# Fitting a minibinder to a 4-vinyl reductase domain protein

A methionine near the N terminus lay at the heart of a helical, largely hydrophobic site on the target, a 4-vinyl reductase (4VR) domain-containing protein from a Betaproteobacteria bacterium. The binder was a 67-residue helical miniprotein. All structures and binding changes described here came from a model's assessment of each variant's interface, and none was measured.

Target sequence: MLVYRLMQYTMLDVLSKAHGEEVANEYFRQAGFLAGAEFARNVLDLKADFDTFVANLQTALKNLKIGILRMEAFNGDTGDIVLTVGQDLDCSGLPVTNETVCNYDEGFIAGILEAYTGKKYKVREVDCWANGDRVCRFQGNVVH

Starting binder: SMLNKFKENGKLTPLGAALLMGKYEFEFADILEEDEEIQKDFMEAGREHSLEKLIKVFEKMAEKIEN

The predicted pose of the binder on its target:
């Protein structure tokens, strides 16, 4: 369960030391993108309407113990989105967030959104704050 | 072999290893939990900060999935 996060941290640490943080961050964003796209195609119903798709995604991430997804905002005109991923399940012993883990998660979300919408997304972590719980907030903007 | 699309000149590249991890994250996590020899090699690679050893671990895990 926590082994996949340990695998990510170890791989990123080794890549950062070998190639520098900037290259390692980009490699992890690309890895995240592939993982998210594969996950969406194999686990999610890509033909569902948006609300159903989000509910299914929330359930899948919770059941896999990856995190608690919440949709904070969706602009139906632009497709732009704000969401959070909380790790309020008992994941003690791992950092909740750091810059390098966030790059993988940015890619993961972008891959899922592209698989569902057919549109490219630029996803960035914009905030890491919560009222007693640690959450990462991501803004996804459609790339035109 | 599924490894071939992640290699250059017969060797798994650092980017290829990252992409391979992305594609098979949960399968690799299961292998690391269940295979004591691979887990030992993984921990050694991390402890030594050895990209070469880490790439070999990912190669072993990918070969195990193919079989």
């Amino acid at each position: 369960m926590l082994v996949y996060r340990l695998m990510q941290y170890t791989m990123l640490d080794v890549l950062s030391k070998a190639h520098g943080e900037e290259v390692a961050n980009e490699y992890f964003r690309q890895a995240g993108f592939l993982a998210g796209a594969e996950f969406a195609r194999n686990v999610l119903d890509l033909k569902a309407d948006f609300d159903t798709f989000v509910a299914n995604l929330q359930t899948a991430l919770k059941n896999l113990k990856i995190g608690i997804l919440r949709m904070e905002a969706f602009n139906g005109d632009t497709g732009d989105i704000v969401l959070t991923v909380g790790q309020d399940l008992d994941c003690s012993g791992l950092p909740v967030t750091n810059e390098t883990v966030c790059n993988y998660d940015e890619g993961f979300i972008a891959g899922i959104l592209e698989a569902y919408t057919g549109k490219k997304y630029k996803v960035r972590e914009v905030d890491c704050w919560a009222n007693g719980d640690r959450v990462c907030r991501f803004q996804g903007n459609v790339v035109h | 072999s599924m490894l071939n699309k992640f290699k250059e000149n017969g060797k798994l590249t650092p980017l290829g290893a990252a992409l391979l991890m992305g594609k098979y994250e949960f399968e690799f996590a299961d292998i690391l939990e269940e295979d004591e020899e691979i887990q030992k090699d993984f921990m050694e690679a991390g402890r030594e900060h050895s990209l070469e050893k880490l790439i070999k671990v990912f190669e072993k895990m990918a070969e195990k999935i193919e079989n």

Each round altered the parent sequence, meaning the best design up to that point, and was compared with it. Residues belong to the binder unless labelled as the target's.

## Round 1

Helix 2 received p.Pro14Leu, p.Leu19Tyr and p.Phe26Val. Pro14 had rested against target His19, Leu19 against target Gln30 and Leu34, and Phe26 against target Tyr4 and Ile66. Predicted affinity was lower, and the parent stayed. The model could not place the variant reliably, and no single substitution could be blamed.

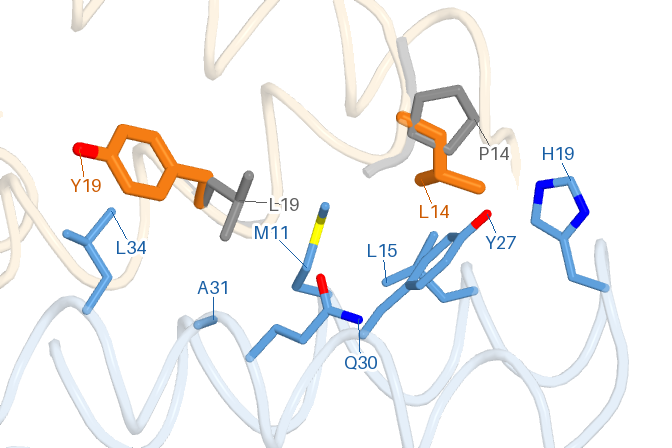
Substitutions p.Leu19Tyr and p.Pro14Leu, overlaid on the parent's pose near target His19, Gln30 and Leu34, with old side chains gray, new ones orange and target residues blue. Here and below, any dashes link polar atoms that lie close in one sampled model; some don't hold up in repeat predictions, and the text doesn't count them.

## Round 2

The substitution p.Glu52Asp shortened a helix 4 side chain that had no consistent contact with the target. It was predicted to strengthen binding, and the variant became the parent sequence. Asp52 made no lasting contact either, so the interface offered no explanation.

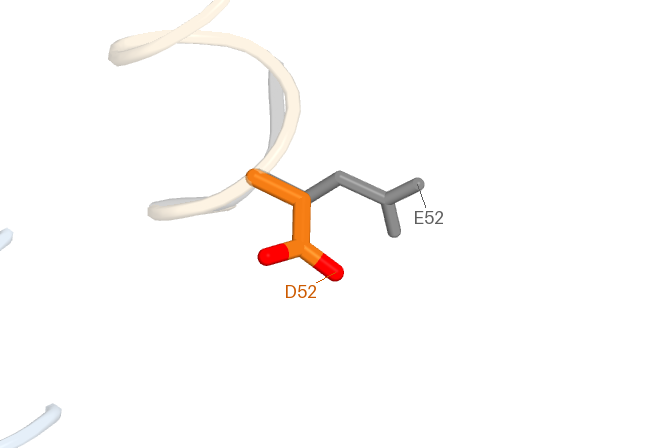
Substitution p.Glu52Asp, with no target residue near enough to draw.

## Round 3

In helix 2, p.Ala29Val enlarged a residue lying against target Val3 and Tyr4. Predicted affinity was essentially unchanged, so Ala29 remained. Valine kept both partners while Phe26 lost target Tyr4, suggesting that the extra bulk fitted but added little.

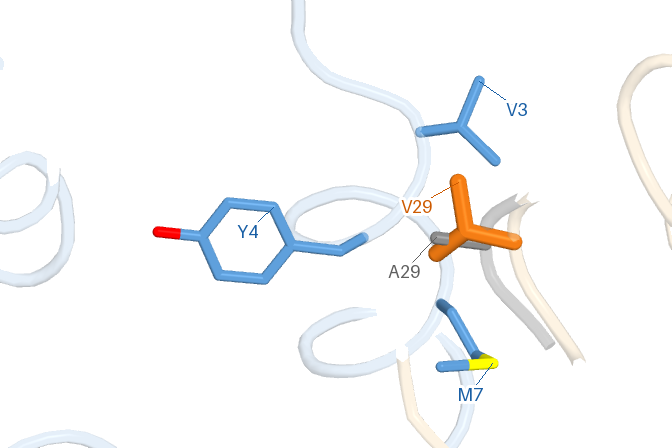
Substitution p.Ala29Val beside target Val3, Tyr4 and Met7.

## Round 4

This round combined p.Gly22Phe, p.Leu32Trp and p.Leu54Trp. Gly22 had grazed target Ala31, Ala35 and Tyr104, Leu32 had met target Val3 and Met7, and Leu54, in helix 4, had covered target Met11 and Val14. The variant scored far below the parent and was dropped. No dependable binding arrangement emerged, perhaps because the added rings together overfilled the interface.

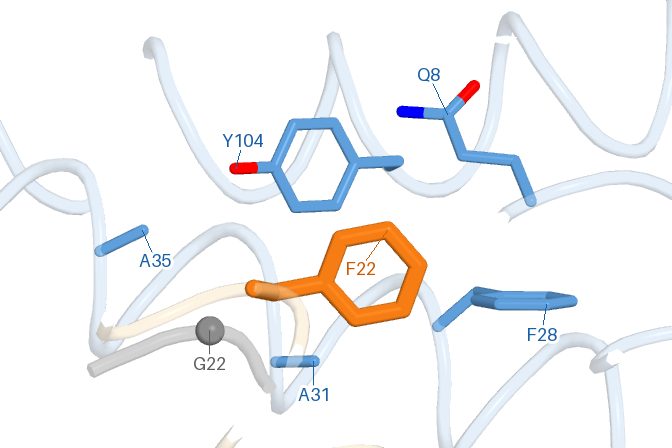
Substitution p.Gly22Phe near target Ala31, Ala35 and Tyr104.

## Round 5

Next, p.Leu32Trp alone replaced the helix 2 leucine touching target Val3 and Met7. Predicted affinity fell, and leucine was retained. Tryptophan contacted target Leu6 and Met7, while Glu25 lost its hydrogen bond to target Gln8 and Phe26 left target Tyr4. The large ring probably disturbed the seating of the helix.

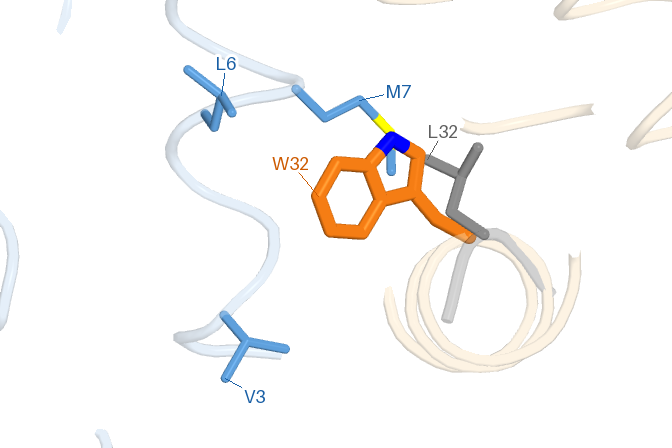
Substitution p.Leu32Trp among target Val3, Leu6 and Met7.

## Round 6

The substitution p.Met21Leu changed a helix 2 residue nestled among target Met7, Gln8, Met11 and Phe28. It was predicted to weaken binding greatly and was discarded. The model found no trustworthy placement. Leucine is also hydrophobic, so the pocket may have depended on methionine's longer, flexible, unbranched shape.

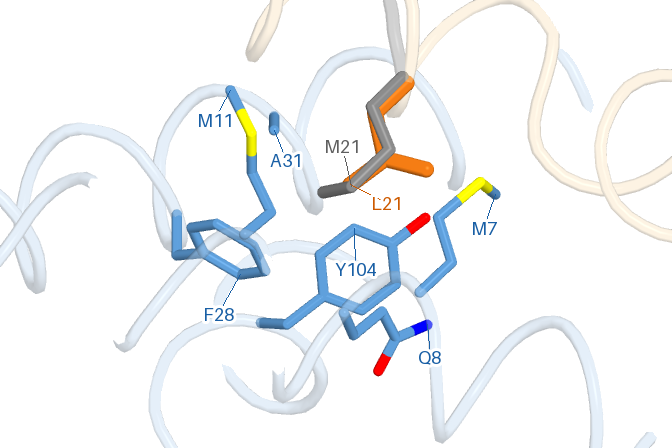
Substitution p.Met21Leu amid target Met7, Gln8, Met11 and Phe28.

## Round 7

Early in helix 2, p.Leu15Lys replaced a leucine lying on target Tyr27. Predicted affinity was higher, and this became the parent sequence. Lysine kept that contact and hydrogen-bonded to target Gln30, although Lys23 lost its contact with target Leu34. The position probably suited a hydrocarbon stem ending in a hydrogen-bond donor.

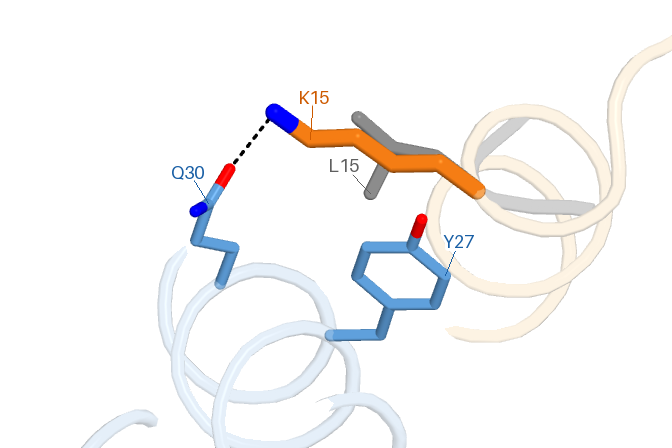
Substitution p.Leu15Lys beside target Tyr27 and Gln30.

## Round 8

With p.Leu32Phe, a phenyl ring replaced the leucine against target Val3 and Met7. The variant scored far below the parent, which was kept. Phenylalanine held both contacts and Leu51 gained target His19, but Glu25, Ala29 and Phe42 lost their links to target Gln8, Val3 and Leu6, respectively. As with tryptophan, a rigid ring seemed to unsettle the surrounding interface.

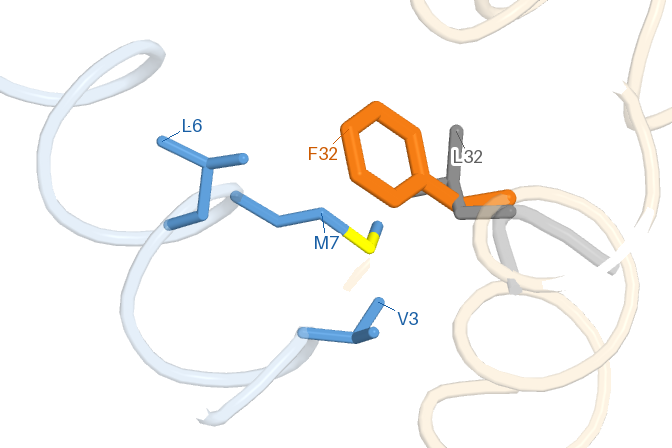
Substitution p.Leu32Phe near target Val3, Leu6 and Met7.

## Round 9

In helix 2, p.Ala18Leu enlarged a residue that only brushed target Met11, Leu15, Tyr27 and Ala31. Predicted affinity was much lower, so alanine stayed. Leucine pressed against target Met11, Tyr27, Phe28 and Ala31, while Met21 lost target Met11 and Phe28. The new side chain apparently competed with the methionine for space.

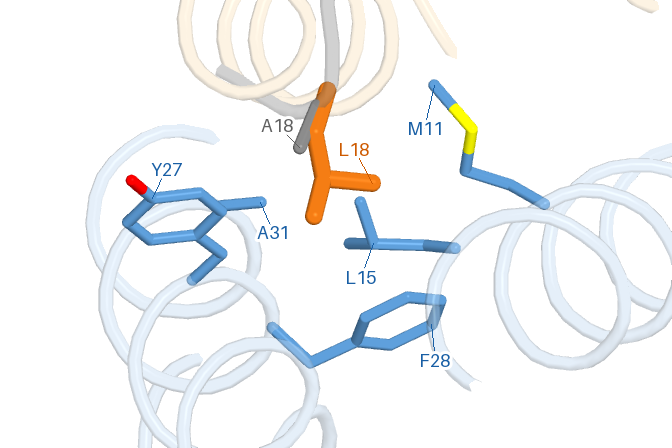
Substitution p.Ala18Leu among target Met11, Tyr27, Phe28 and Ala31.

## Round 10

The same lightly contacting alanine underwent p.Ala18Ile. This was predicted to weaken binding sharply and was not kept. Isoleucine reached target Met11, Leu15, Tyr27 and Phe28, and Pro14 parted from target His19. Both larger residues had gained contacts yet fared poorly, suggesting that a small side chain let helix 2 sit close.

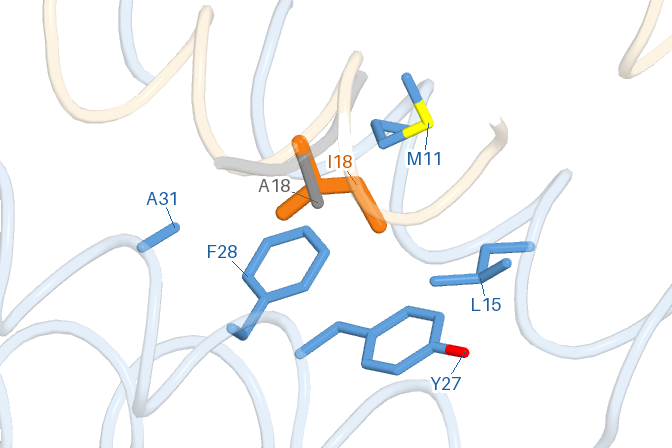
Substitution p.Ala18Ile among target Met11, Leu15, Tyr27 and Phe28.

## Round 11

The substitution p.Lys15Arg exchanged the lysine that lay on target Tyr27 and hydrogen-bonded to target Gln30. The variant scored about level with the parent, and lysine remained. Arginine reproduced both interactions, so either long, basic side chain appeared to serve.

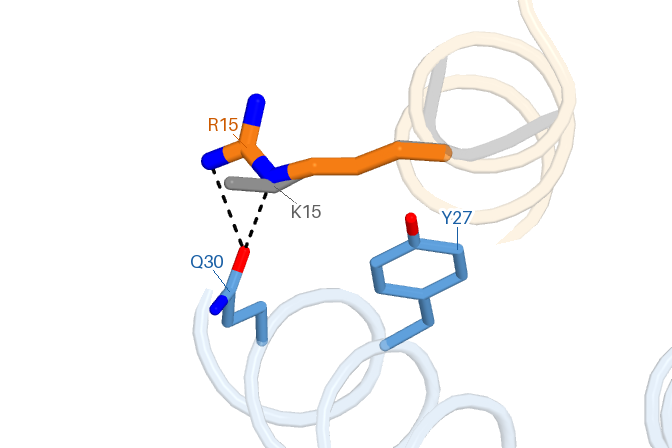
Substitution p.Lys15Arg beside target Tyr27 and Gln30.

## Round 12

In the loop before helix 4, p.His49Gly removed a side chain that hydrogen-bonded to target Asp13 and Lys17 and leaned on the latter. Predicted affinity hardly moved, and the parent was retained. Glycine merely skimmed target Val14, while Leu51 gained target Met11. The histidine's bonds may have been worth little, as is common where water competes for them.

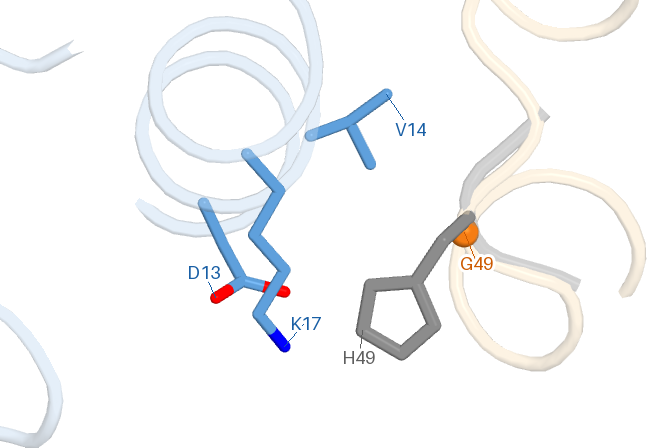
Substitution p.His49Gly near target Asp13, Val14 and Lys17.

## Round 13

Midway along helix 2, p.Glu25Phe replaced a glutamate that touched target Tyr4 and Tyr104 and hydrogen-bonded to target Gln8 and Tyr104. The variant scored below the parent and was set aside. Phenylalanine contacted target Tyr4, Met7, Gln8 and Tyr104, and neighboring contacts shifted. The added packing probably could not make up for leaving the target's polar groups without their partner.

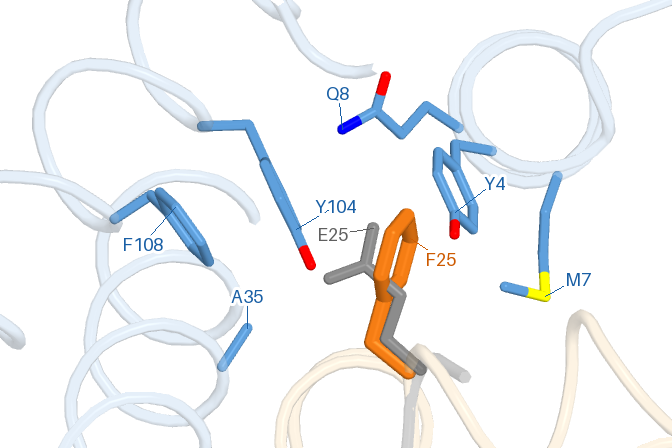
Substitution p.Glu25Phe among target Tyr4, Met7, Gln8 and Tyr104.

## Round 14

Here p.Lys15Glu, p.Leu32Val and p.Leu54Phe came together. Lys15 had engaged target Tyr27 and Gln30, Leu32 target Val3 and Met7, and Leu54 target Met11 and Val14. Predicted affinity dropped steeply, and the parent stood. Glu15 lacked the hydrogen bond, Val32 traded target Met7 for Tyr4, and Phe54 added target Thr10. Met21 shifted from target Met7 and Met11 toward Tyr4, suggesting that the combination displaced the binder.

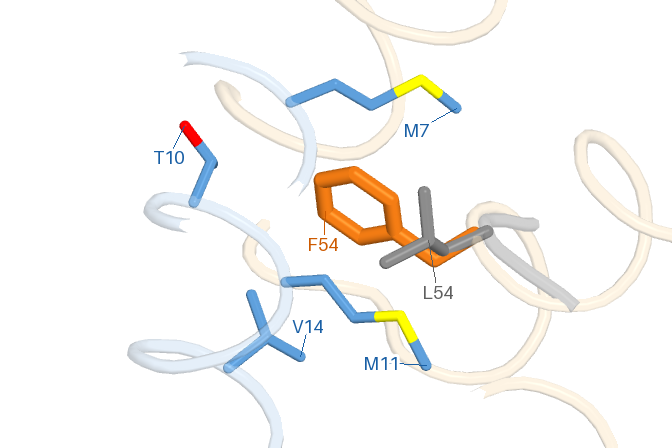
Substitution p.Leu54Phe near target Thr10, Met11 and Val14.

## Round 15

The substitution p.Met21Arg replaced the methionine surrounded by target Met7, Gln8, Met11 and Phe28. The variant scored far below the parent and was abandoned. Its position on the target was uncertain. Arginine has length and flexibility, but its bulky charged tip was probably costly in a mostly nonpolar pocket.

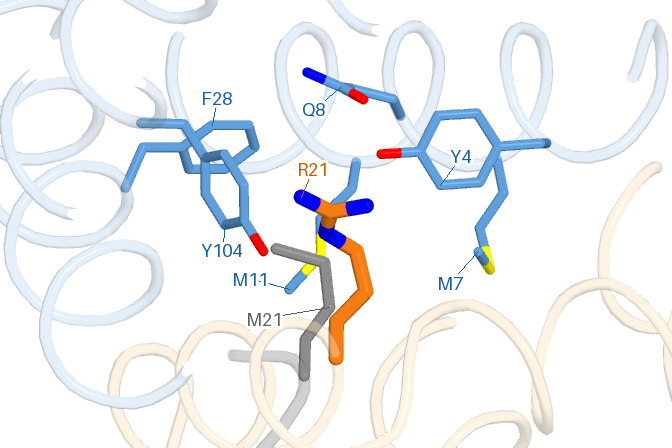
Substitution p.Met21Arg amid target Met7, Gln8, Met11 and Phe28.

## Round 16

This variant carried p.Glu25His, p.Phe28Trp and p.Leu54Tyr. Glu25 had touched target Tyr4 and bonded to target Gln8 and Tyr104, Phe28 had lain on target Met7, and Leu54 on target Met11 and Val14. The set was predicted to weaken binding and was not adopted. His25 kept only the hydrogen bond to target Tyr104, Trp28 added target Tyr4, and Tyr54 added target Thr10. Meanwhile, Met21 lost target Met7, and Ala29 and Leu32 lost target Val3, so the rings may jointly have disrupted existing packing.

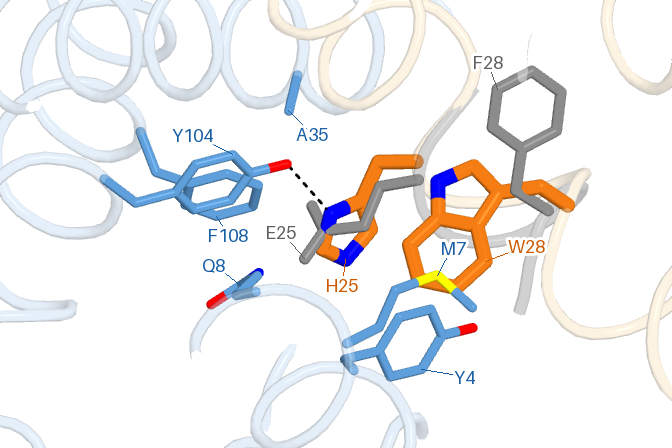
Substitutions p.Glu25His and p.Phe28Trp near target Tyr4, Met7, Gln8 and Tyr104.

## Round 17

The substitution p.Lys23Ala in helix 2 accompanied p.His49Phe and p.Ser50Asp in the loop. Lys23 had formed a salt bridge with target Glu38, His49 had bonded to target Asp13 and Lys17, and Ser50 had brushed target Val14. The variant scored above the parent and replaced it. Phe49 lay across target Asp13, Val14 and Lys17, while Ala23 and Asp50 made only glancing contacts. Phe6 gained target Leu34, and Leu51 gained target Met11. Broader nonpolar packing may have outweighed the lost polar bonds, though no substitution could be credited individually.

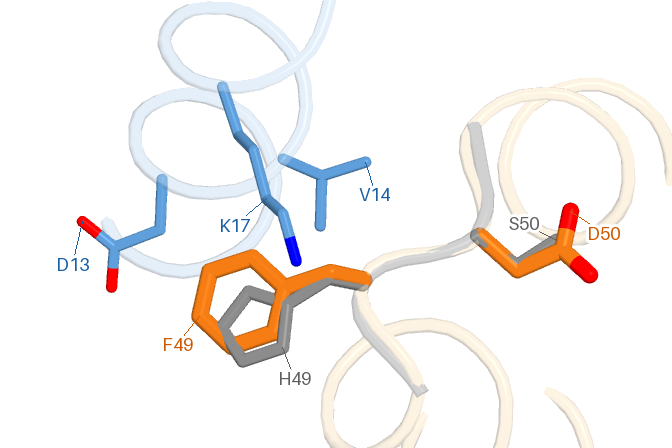
Substitutions p.His49Phe and p.Ser50Asp beside target Asp13, Val14 and Lys17.

## Round 18

The substitutions p.Met2Leu, p.Ala45Gln and p.Phe58Tyr fell in helices 1, 3 and 4. Met2 had grazed target Glu38, Ala45 had grazed target Val14, and Phe58 had rested on target Met7 and Met11. Predicted affinity was far lower, leaving the parent in place. Leu2 and Gln45 made no consistent target contact, and Tyr58 kept both methionines. Phe6 lost target Leu34 and Leu51 lost target Met11. A hydroxyl in nonpolar surroundings was one possible cause, but it was not tested alone.

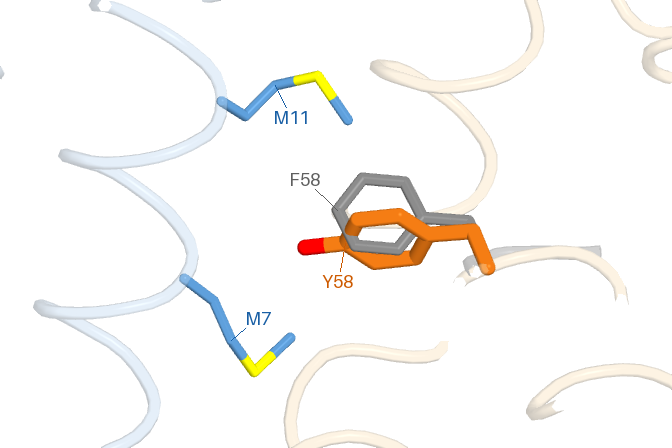
Substitution p.Phe58Tyr against target Met7 and Met11.

## Round 19

This round joined p.Phe6Leu, p.Gly22Ser and p.Leu51Arg. Phe6, in helix 1, had touched target Leu34, and Gly22 had skimmed target Ala31, Leu34, Ala35 and Tyr104. Leu51, in helix 4, had covered target Met11, Val14, Leu15 and Ala18. The combination was predicted to weaken binding severely and was dropped. The model could not settle on a placement. A charge on that hydrophobic patch or crowding at position 22 could have contributed.

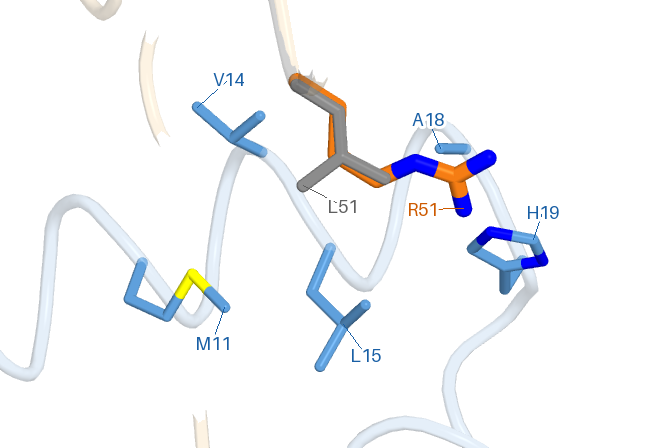
Substitution p.Leu51Arg, overlaid on the parent's pose near target Met11, Val14, Leu15 and Ala18.

## What the predictions favored

The best design came from round 17 and carried p.Leu15Lys, p.Lys23Ala, p.His49Phe, p.Ser50Asp and p.Glu52Asp. It scored far above the starting binder, with a confidently modelled interface.

Final binder: SMLNKFKENGKLTPKGAALLMGAYEFEFADILEEDEEIQKDFMEAGREFDLDKLIKVFEKMAEKIEN

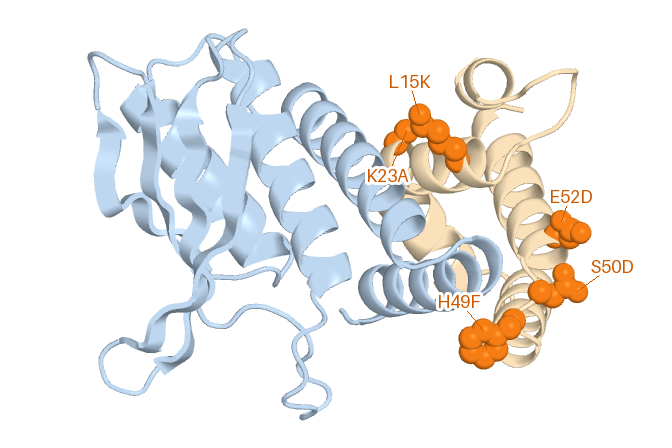
The final complex, with the target pale blue, the binder pale orange and side chains that differ from the start as orange spheres.

The predictions favored a close-fitting hydrophobic core around target Met7 and Met11, supplied by Met21, Phe28, Leu32, Phe42, Leu51, Leu54 and Phe58. Phe26 extended this packing to target Phe39, Leu64 and Ile66. Among the single substitutions, nothing tried matched methionine at 21, leucine at 32 or alanine at 18, whereas 29 accepted alanine or valine. Gly22 also seemed best left small, though it was changed only in combinations.

Polar groups were favored where the target offered suitable partners: glutamate at 25 for target Tyr104, and lysine or arginine at 15 for target Tyr27 and Gln30. The hydrogen bonds at 49 appeared dispensable, and the best design used phenylalanine there. The changes to avoid, according to the predictions, were bulk at 18, aromatic rings at 32, branching or charge at 21, and a purely nonpolar ring at 25.